Researcher: The surface this binder covers on its target, a RidA family protein, is made of helices and neighbouring loops, with both hydrophobic and charged side chains.

The target sequence is: MSINRRRQIMAEATYMNPSGIADPSPSGFTAVVKAGNTVYIAGMVAQDENGNVVGAGDAEAQTRQIWHNIGVAVAAAGGSLADIVKTTTYVTGIEHGAAVRKVRGELFPSNPPTSTLLVVSELANPAYVVEIESIAVVG

The starting binder, a 91-residue minibinder, is: SIVAERKRQLAEAERLYREAEGEGIEMPRSLQVAFLEAKLAFKIIEEAEEPGTEAARRHARTVGRDMRRNLRAFERRLRAHRRRERRRQRR

The two are predicted to dock like this:
Amino acid sequence: MSINRRRQIMAEATYMNPSGIADPSPSGFTAVVKAGNTVYIAGMVAQDENGNVVGAGDAEAQTRQIWHNIGVAVAAAGGSLADIVKTTTYVTGIEHGAAVRKVRGELFPSNPPTSTLLVVSELANPAYVVEIESIAVVG
Amino acid sequence: SIVAERKRQLAEAERLYREAEGEGIEMPRSLQVAFLEAKLAFKIIEEAEEPGTEAARRHARTVGRDMRRNLRAFERRLRAHRRRERRRQRR
């Protein structure tokens, strides 16, 4: 690889809004950005590919849908859920933390990603009680 | 039904996974997580069937389609991994 091509690869990111999850472009952001081997995944809420709420008020159902959405997102970047290394979780009440931990434990019985959990006043739609943003390392 | 069909697919994937474990084959992280992801997808489909609305059925079909594709890929990769590991174990 020439110095010029190597410099271009490190300077460029790939921006993706894959099918199978709701398209965020009308809201002015990108779902998945891959820069080198690092994949940045937008905060995901429990919505289907058409933007409909799944599991309104149900933290466990919402967390499962969020991980499905993250799986679609990371697959577009050539990875899988096994490549998720970092998560930040936003909940609308501390009582939702148990559901978040339960689903994470089911997906990652060993070597789970890093985790931060925060209680926030609200998410963008009151039907959502969980939002998870994540980072993957692929390759 | 989609629930019944995906339940059968998941049971077959689980059977293959347990057979490989019973042979002493080490499961790489990517296959372990792929199997667990399929179990998660099944829970989504199962819950979506309860409301019985058209939106819920569309959702179940979308997740089910992804699950079917992912399980087919999982089974192919598991069989290939199992074949490679059997060769190593014979040495």

How do they meet?

Modeller: The binder's second helix lies across the target's Arg64, His68, Leu81 and the stretch from Glu106 to Asn111. Its third helix reaches Asp48, Glu49, Gln65 and His68. Every structure and outcome here is computed, with nothing measured in a lab.

Researcher: How is the interaction altered by phenylalanine in place of the binder's Leu36, methionine in place of Lys43 and glutamine in place of Arg65?

Modeller: It is predicted to be greatly diminished, with no reliable pose. Leu36 rests on the target's Leu107 and Pro109, Lys43 forms a salt bridge with Glu106, and Arg65 only grazes Glu49. Crowding at 36 or the lost charge pair could be responsible, but the replacements cannot be judged separately.

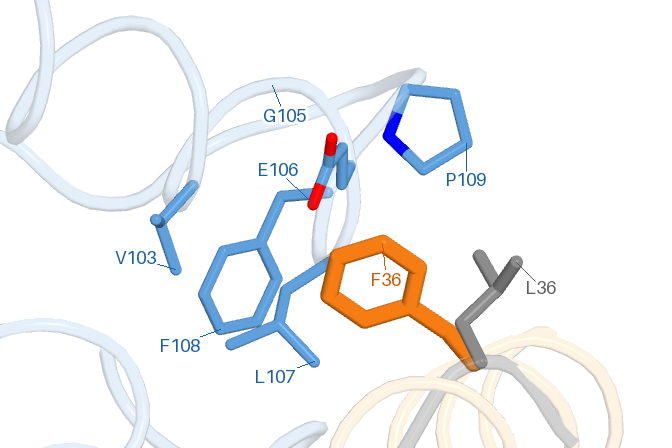
Phenylalanine in place of Leu36, overlaid on the earlier pose near Leu107 and Pro109, with the old side chain gray, the new one orange and target residues blue. Each close-up shows one of several predicted models, with close polar atoms joined by dashes; the text goes by what most predictions agree on, which may be fewer bonds.

Researcher: Would glycine in place of Arg29, methionine in place of Leu36 and phenylalanine in place of Asp66 mature affinity?

Modeller: No, predicted affinity erodes sharply, and the binder's position becomes uncertain. Arg29 hydrogen-bonds to the target's backbone at Ala82, Ser110 and Asn111, and Asp66 to the target's His68. Neither glycine nor phenylalanine has a side chain able to make those bonds, though methionine may also contribute.

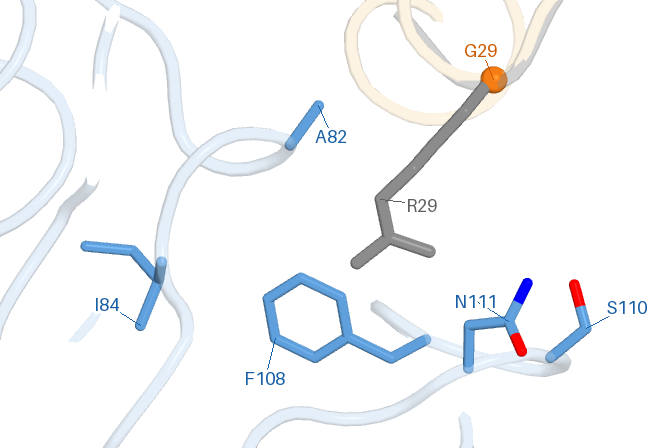
Glycine in place of Arg29, overlaid on the earlier pose near the target's Ala82, Ser110 and Asn111.

Researcher: With valine in place of Glu37, is the design expected to keep, gain or lose binding?

Modeller: It is expected to lose a great deal, leaving no trustworthy pose. Glu37 lies against the target's Leu81. Valine might seem a natural partner for leucine, but it is shorter and less suited to a helix, either of which could matter.

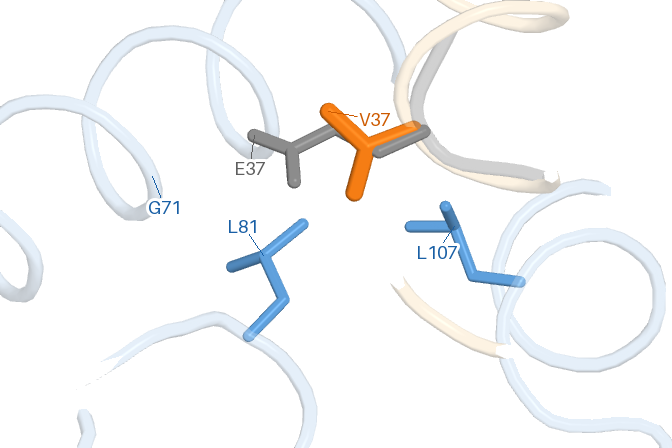
Valine in place of Glu37, overlaid on the earlier pose near the target's Leu81 and Leu107.

Researcher: What does tyrosine in place of Glu47 do to the interaction?

Modeller: It greatly weakens the modelled interaction, and no arrangement is convincing. Glu47 forms a salt bridge with the target's Arg64, which an uncharged ring cannot reproduce.

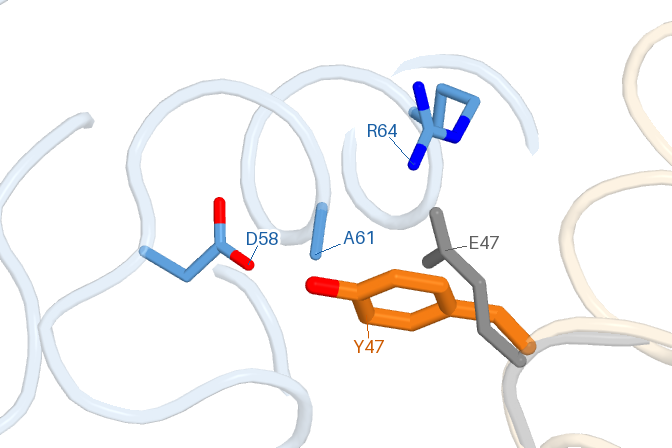
Tyrosine in place of Glu47, overlaid on the earlier pose near the target's Ala61 and Arg64.

Researcher: Is tyrosine in place of Glu37 an affinity-maturing replacement?

Modeller: Not in this design, where predicted affinity falls steeply. A ring could in principle cover the target's Leu81 as glutamate does, but there is no dependable pose, and the old contact does not explain the loss.

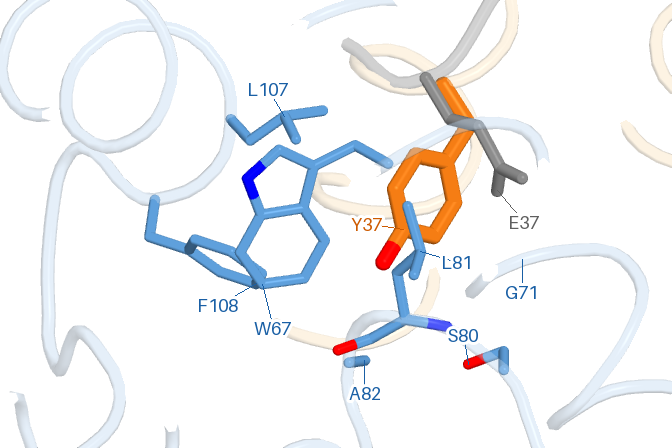
Tyrosine in place of Glu37, overlaid on the earlier pose near the target's Trp67, Leu81 and Leu107.

Researcher: Should leucine in place of Glu47 keep, gain or lose binding?

Modeller: It is predicted to lose heavily, with no settled pose. Leucine suits a helix and is close to glutamate in size, so the missing charge opposite the target's Arg64 is the likelier cause.

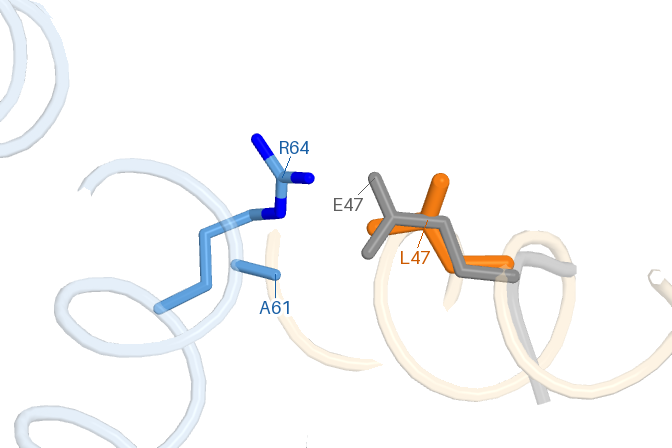
Leucine in place of Glu47, overlaid on the earlier pose near the target's Ala61 and Arg64.

Researcher: How does phenylalanine in place of Ser30 alter the interaction?

Modeller: The computed interaction is much diminished, and the placement is unreliable. Ser30 only brushes the target's Ala82. A large ring may not fit there, though so slight a contact is thin evidence.

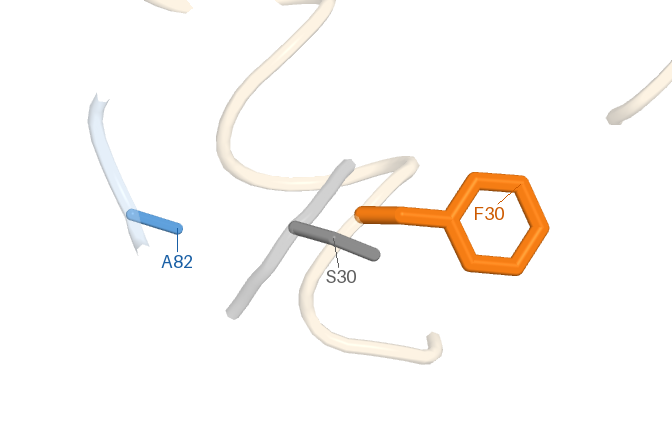
Phenylalanine in place of Ser30, beside the target's Ala82.

Researcher: Would glutamine in place of Glu47 mature affinity?

Modeller: No, predicted affinity erodes badly, again without a credible pose. Glutamine keeps glutamate's shape and can hydrogen-bond, but it is neutral. That points to the charge itself as what the target's Arg64 needs. The starting binder remains the current lead.

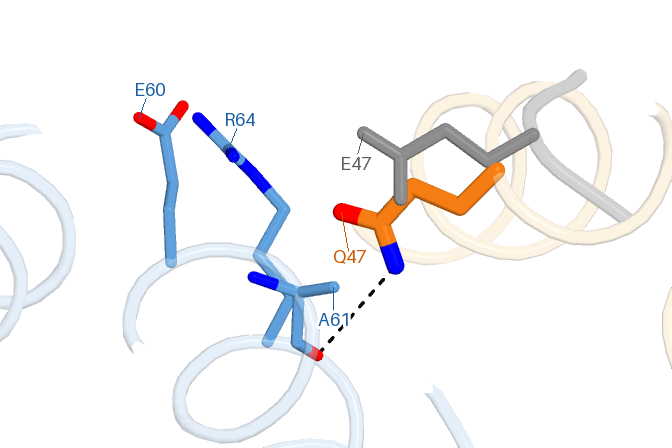
Glutamine in place of Glu47, near the target's Glu60, Ala61 and Arg64.

Researcher: What is expected for binding with alanine in place of Leu36?

Modeller: A gain is expected, and this design becomes the current lead. Leucine touches the target's Leu107 and Pro109, whereas alanine touches only Leu107. The binder's Gln32 gains a hydrogen bond to the target's Ser110, while Asp66 loses its hold on His68. The smaller side chain may let the helix settle better against the loop carrying Ser110.

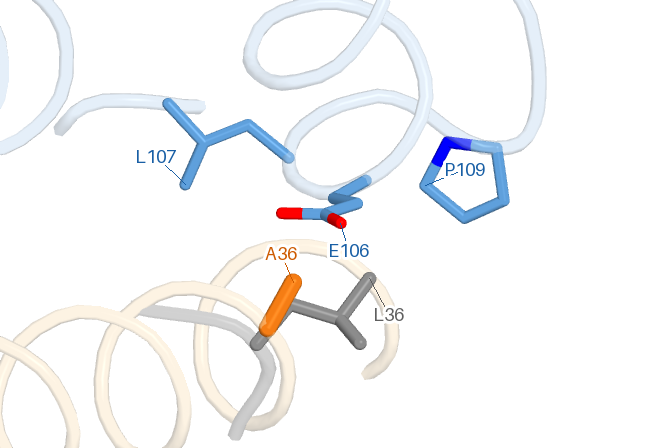
Alanine in place of Leu36, near the target's Glu106, Leu107 and Pro109.

Researcher: On that lead, what is the effect of methionine in place of Gln32, tryptophan in place of Glu37 and proline in place of Val63?

Modeller: The predicted interaction is diminished, so none is kept. Tryptophan extends beyond the target's Leu81 to His68, Gly71 and Leu107, and proline touches His68 as valine does. But methionine trades the Ser110 hydrogen bond for contact with Pro109, and the binder's His59 loses its bond to Gln65. Those losses, or proline straining the third helix, may outweigh the added packing.

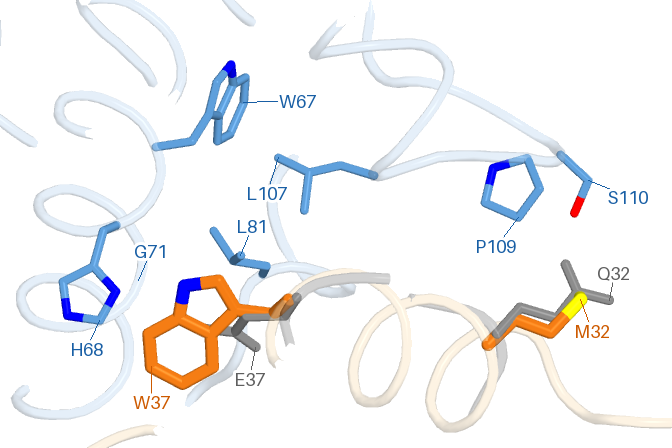
Tryptophan in place of Glu37 and methionine in place of Gln32, near the target's His68, Leu81, Pro109 and Ser110.

Researcher: Does isoleucine in place of Glu47 count as affinity-maturing?

Modeller: No, modelled affinity drops far below the current lead's, with no firm pose. Like every other replacement here, isoleucine removes the salt bridge to the target's Arg64, and alanine at 36 does not appear to compensate.

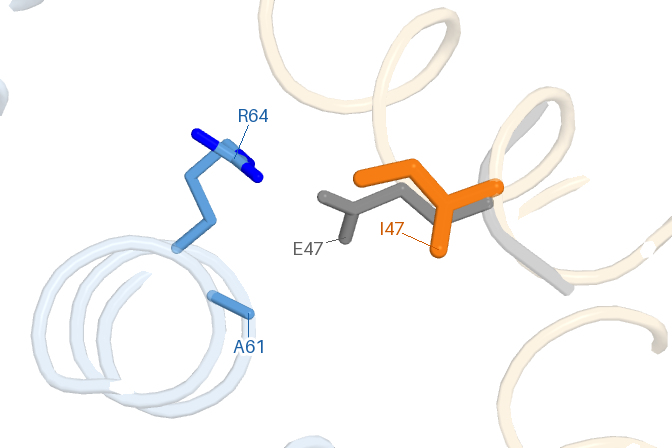
Isoleucine in place of Glu47, overlaid on the earlier pose near the target's Ala61 and Arg64.

Researcher: Is glycine in place of Val33 likely to keep, gain or lose binding?

Modeller: A large loss is predicted, and the binder has no clear position. Val33 nestles against a hydrophobic patch formed by the target's Leu81, Ala82 and Phe108. Glycine probably leaves that patch uncovered and may also loosen the helix.

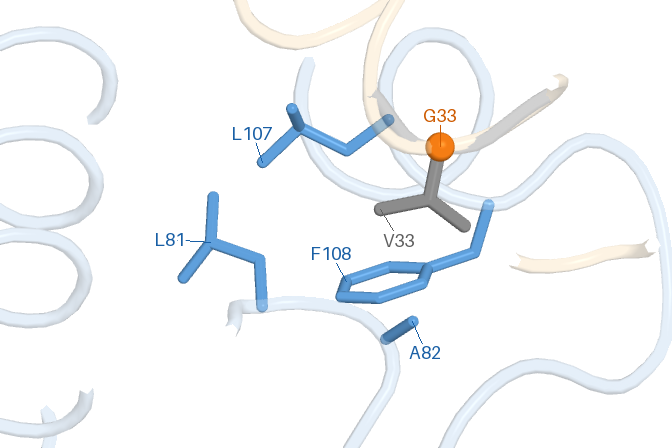
Glycine in place of Val33, overlaid on the earlier pose near the target's Leu81, Ala82 and Phe108.

Researcher: How does valine in place of Ile44 change the interaction?

Modeller: It leaves the predicted interaction about the same. Isoleucine touches the target's Arg64 and His68, while the shorter valine reaches only Arg64. The binder's Leu40 picks up contact with His68, perhaps making up the difference. The current lead keeps isoleucine.

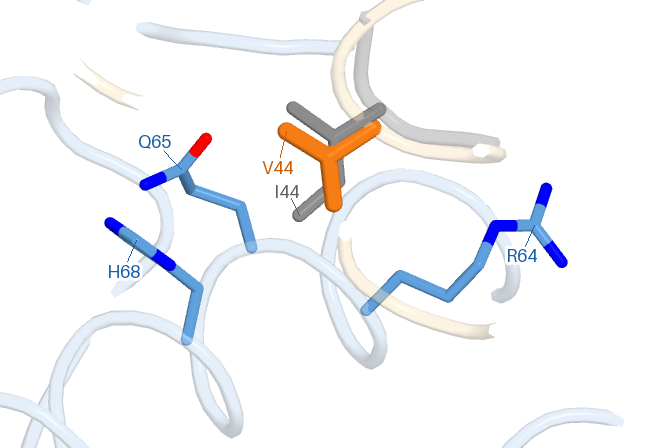
Valine in place of Ile44, near the target's Arg64, Gln65 and His68.

Researcher: Would serine in place of Ile44, aspartate in place of His59 and histidine in place of Thr62 mature affinity?

Modeller: No, computed affinity erodes severely, and no pose can be trusted. Serine gives up hydrophobic bulk against the target's Arg64 and His68. His59 lies against Asp48 and hydrogen-bonds to Gln65, so aspartate there could be repelled by Asp48. Thr62 scarcely reaches Glu49 in the current lead. No single cause can be assigned.

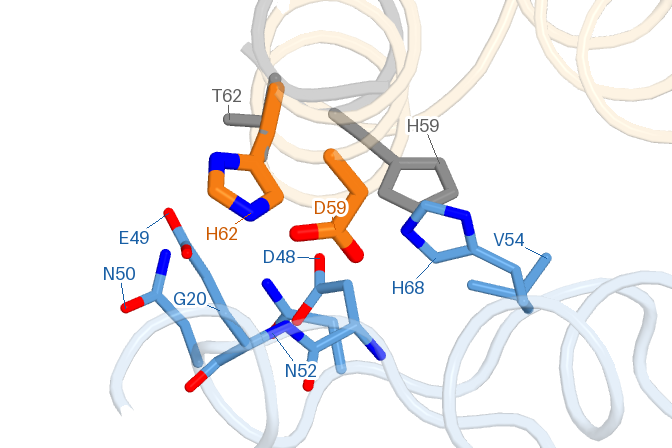
Aspartate in place of His59 and histidine in place of Thr62, overlaid on the earlier pose near the target's Asp48 and Glu49.

Researcher: With asparagine in place of His59, which way is binding expected to go?

Modeller: It is expected to rise, making this the current lead, with alanine at 36 retained. Asparagine keeps both the contact with the target's Asp48 and the hydrogen bond to Gln65, and the binder's Asp66 again rests against His68. A compact neutral amide may seat the third helix better, though such similar contacts explain little.

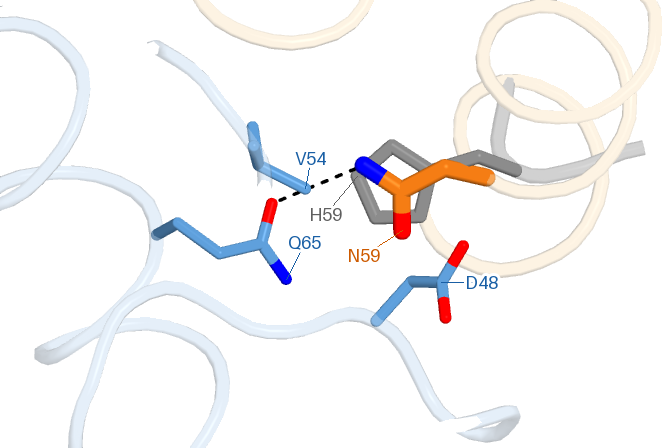
Asparagine in place of His59, near the target's Asp48, Val54 and Gln65.

Researcher: How is the interaction altered by glutamine in place of Arg29, tyrosine in place of Glu37 and valine in place of Asp66?

Modeller: It is predicted to be enhanced, and all three enter the current lead. Glutamine gives up arginine's bonds to the target's Ala82 and Ser110, but hydrogen-bonds to both the backbone and side chain of Asn111. Tyrosine keeps the Leu81 contact, and also lies against His68 and hydrogen-bonds to it. Valine touches His68 without aspartate's hydrogen bond, and the binder's Gln32 gains contact with Pro109.

Tyrosine may be taking over as the polar partner of His68, but no replacement can be credited alone. Since the same tyrosine fares so poorly in the starting binder, its effect seems to depend on the surrounding residues.

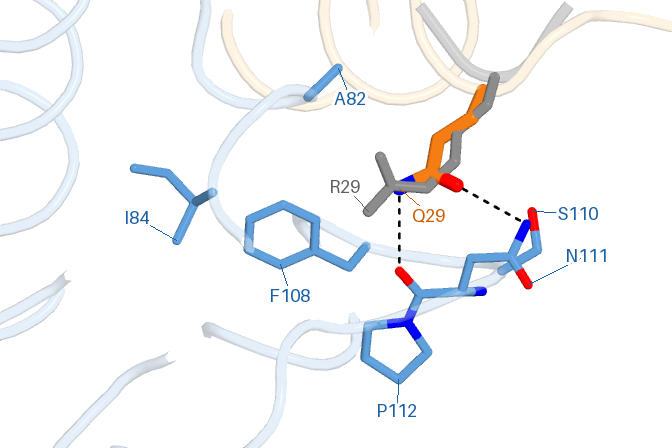
Glutamine in place of Arg29, near the target's Ala82, Ser110 and Asn111.

Researcher: Would phenylalanine in place of Gln32 be an affinity-maturing replacement?

Modeller: No, predicted affinity erodes, so glutamine stays. The ring keeps contact with the target's Pro109 but cannot hydrogen-bond to Ser110. The binder's Gln29 picks up a bond to Ser110, while Tyr37 shifts its bond to the backbone of His68 and touches Gly71. Together with the methionine design, this suggests that position 32 benefits from a polar tip.

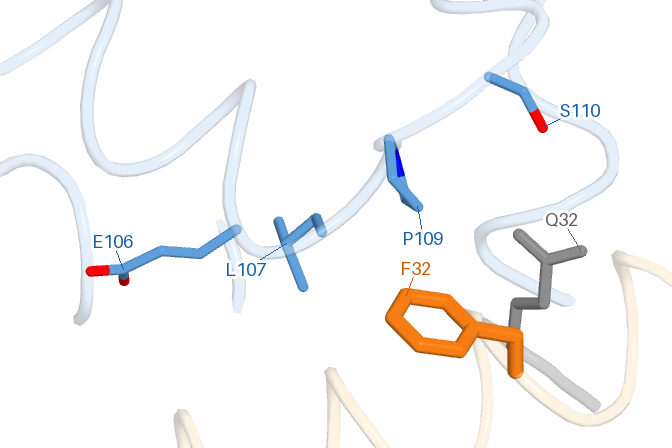
Phenylalanine in place of Gln32, near the target's Leu107, Pro109 and Ser110.

Researcher: Which design is best overall?

Modeller: The one carrying Gln29, Ala36, Tyr37, Asn59 and Val66. Its modelled interface is confident, and it is predicted to bind far better than the starting binder.

Its sequence is: SIVAERKRQLAEAERLYREAEGEGIEMPQSLQVAFAYAKLAFKIIEEAEEPGTEAARRNARTVGRVMRRNLRAFERRLRAHRRRERRRQRR

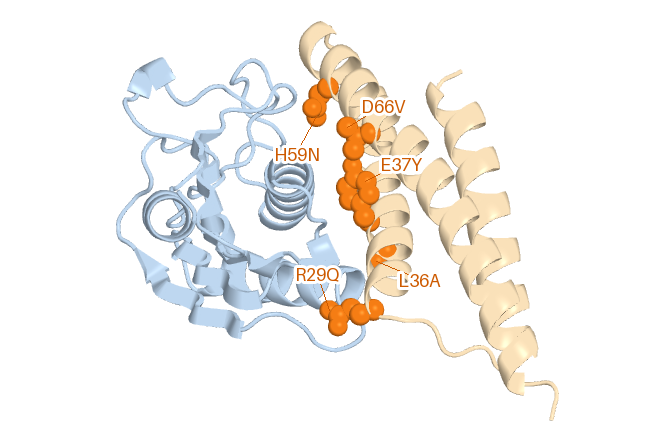
The whole final complex, with the target pale blue, the binder pale orange and the side chains that differ from the start as orange spheres.

Researcher: What does this target want from a binder?

Modeller: The predictions most clearly favor a negative charge at binder position 47, facing the target's Arg64. They also favor hydrophobic valine at 33 against Leu81, Ala82 and Phe108, a small residue at 36 against Leu107, and neutral amides at 32 and 59 for Ser110 and Gln65. Around Arg64, position 44 accepts isoleucine or valine, while Leu40 and Lys43, with its salt bridge to Glu106, persist without separate tests. Gln29 at Asn111, with Tyr37 and Val66 beside Val63 at His68, is favored as a set, in a binder that already has Ala36 and Asn59.

They argue against uncharged residues at 47, glycine at 33, phenylalanine at 30 or 32, and valine or tyrosine alone at 37 in the starting binder. Proline at 63 and aspartate at 59 are suspect, though each appears only alongside other replacements.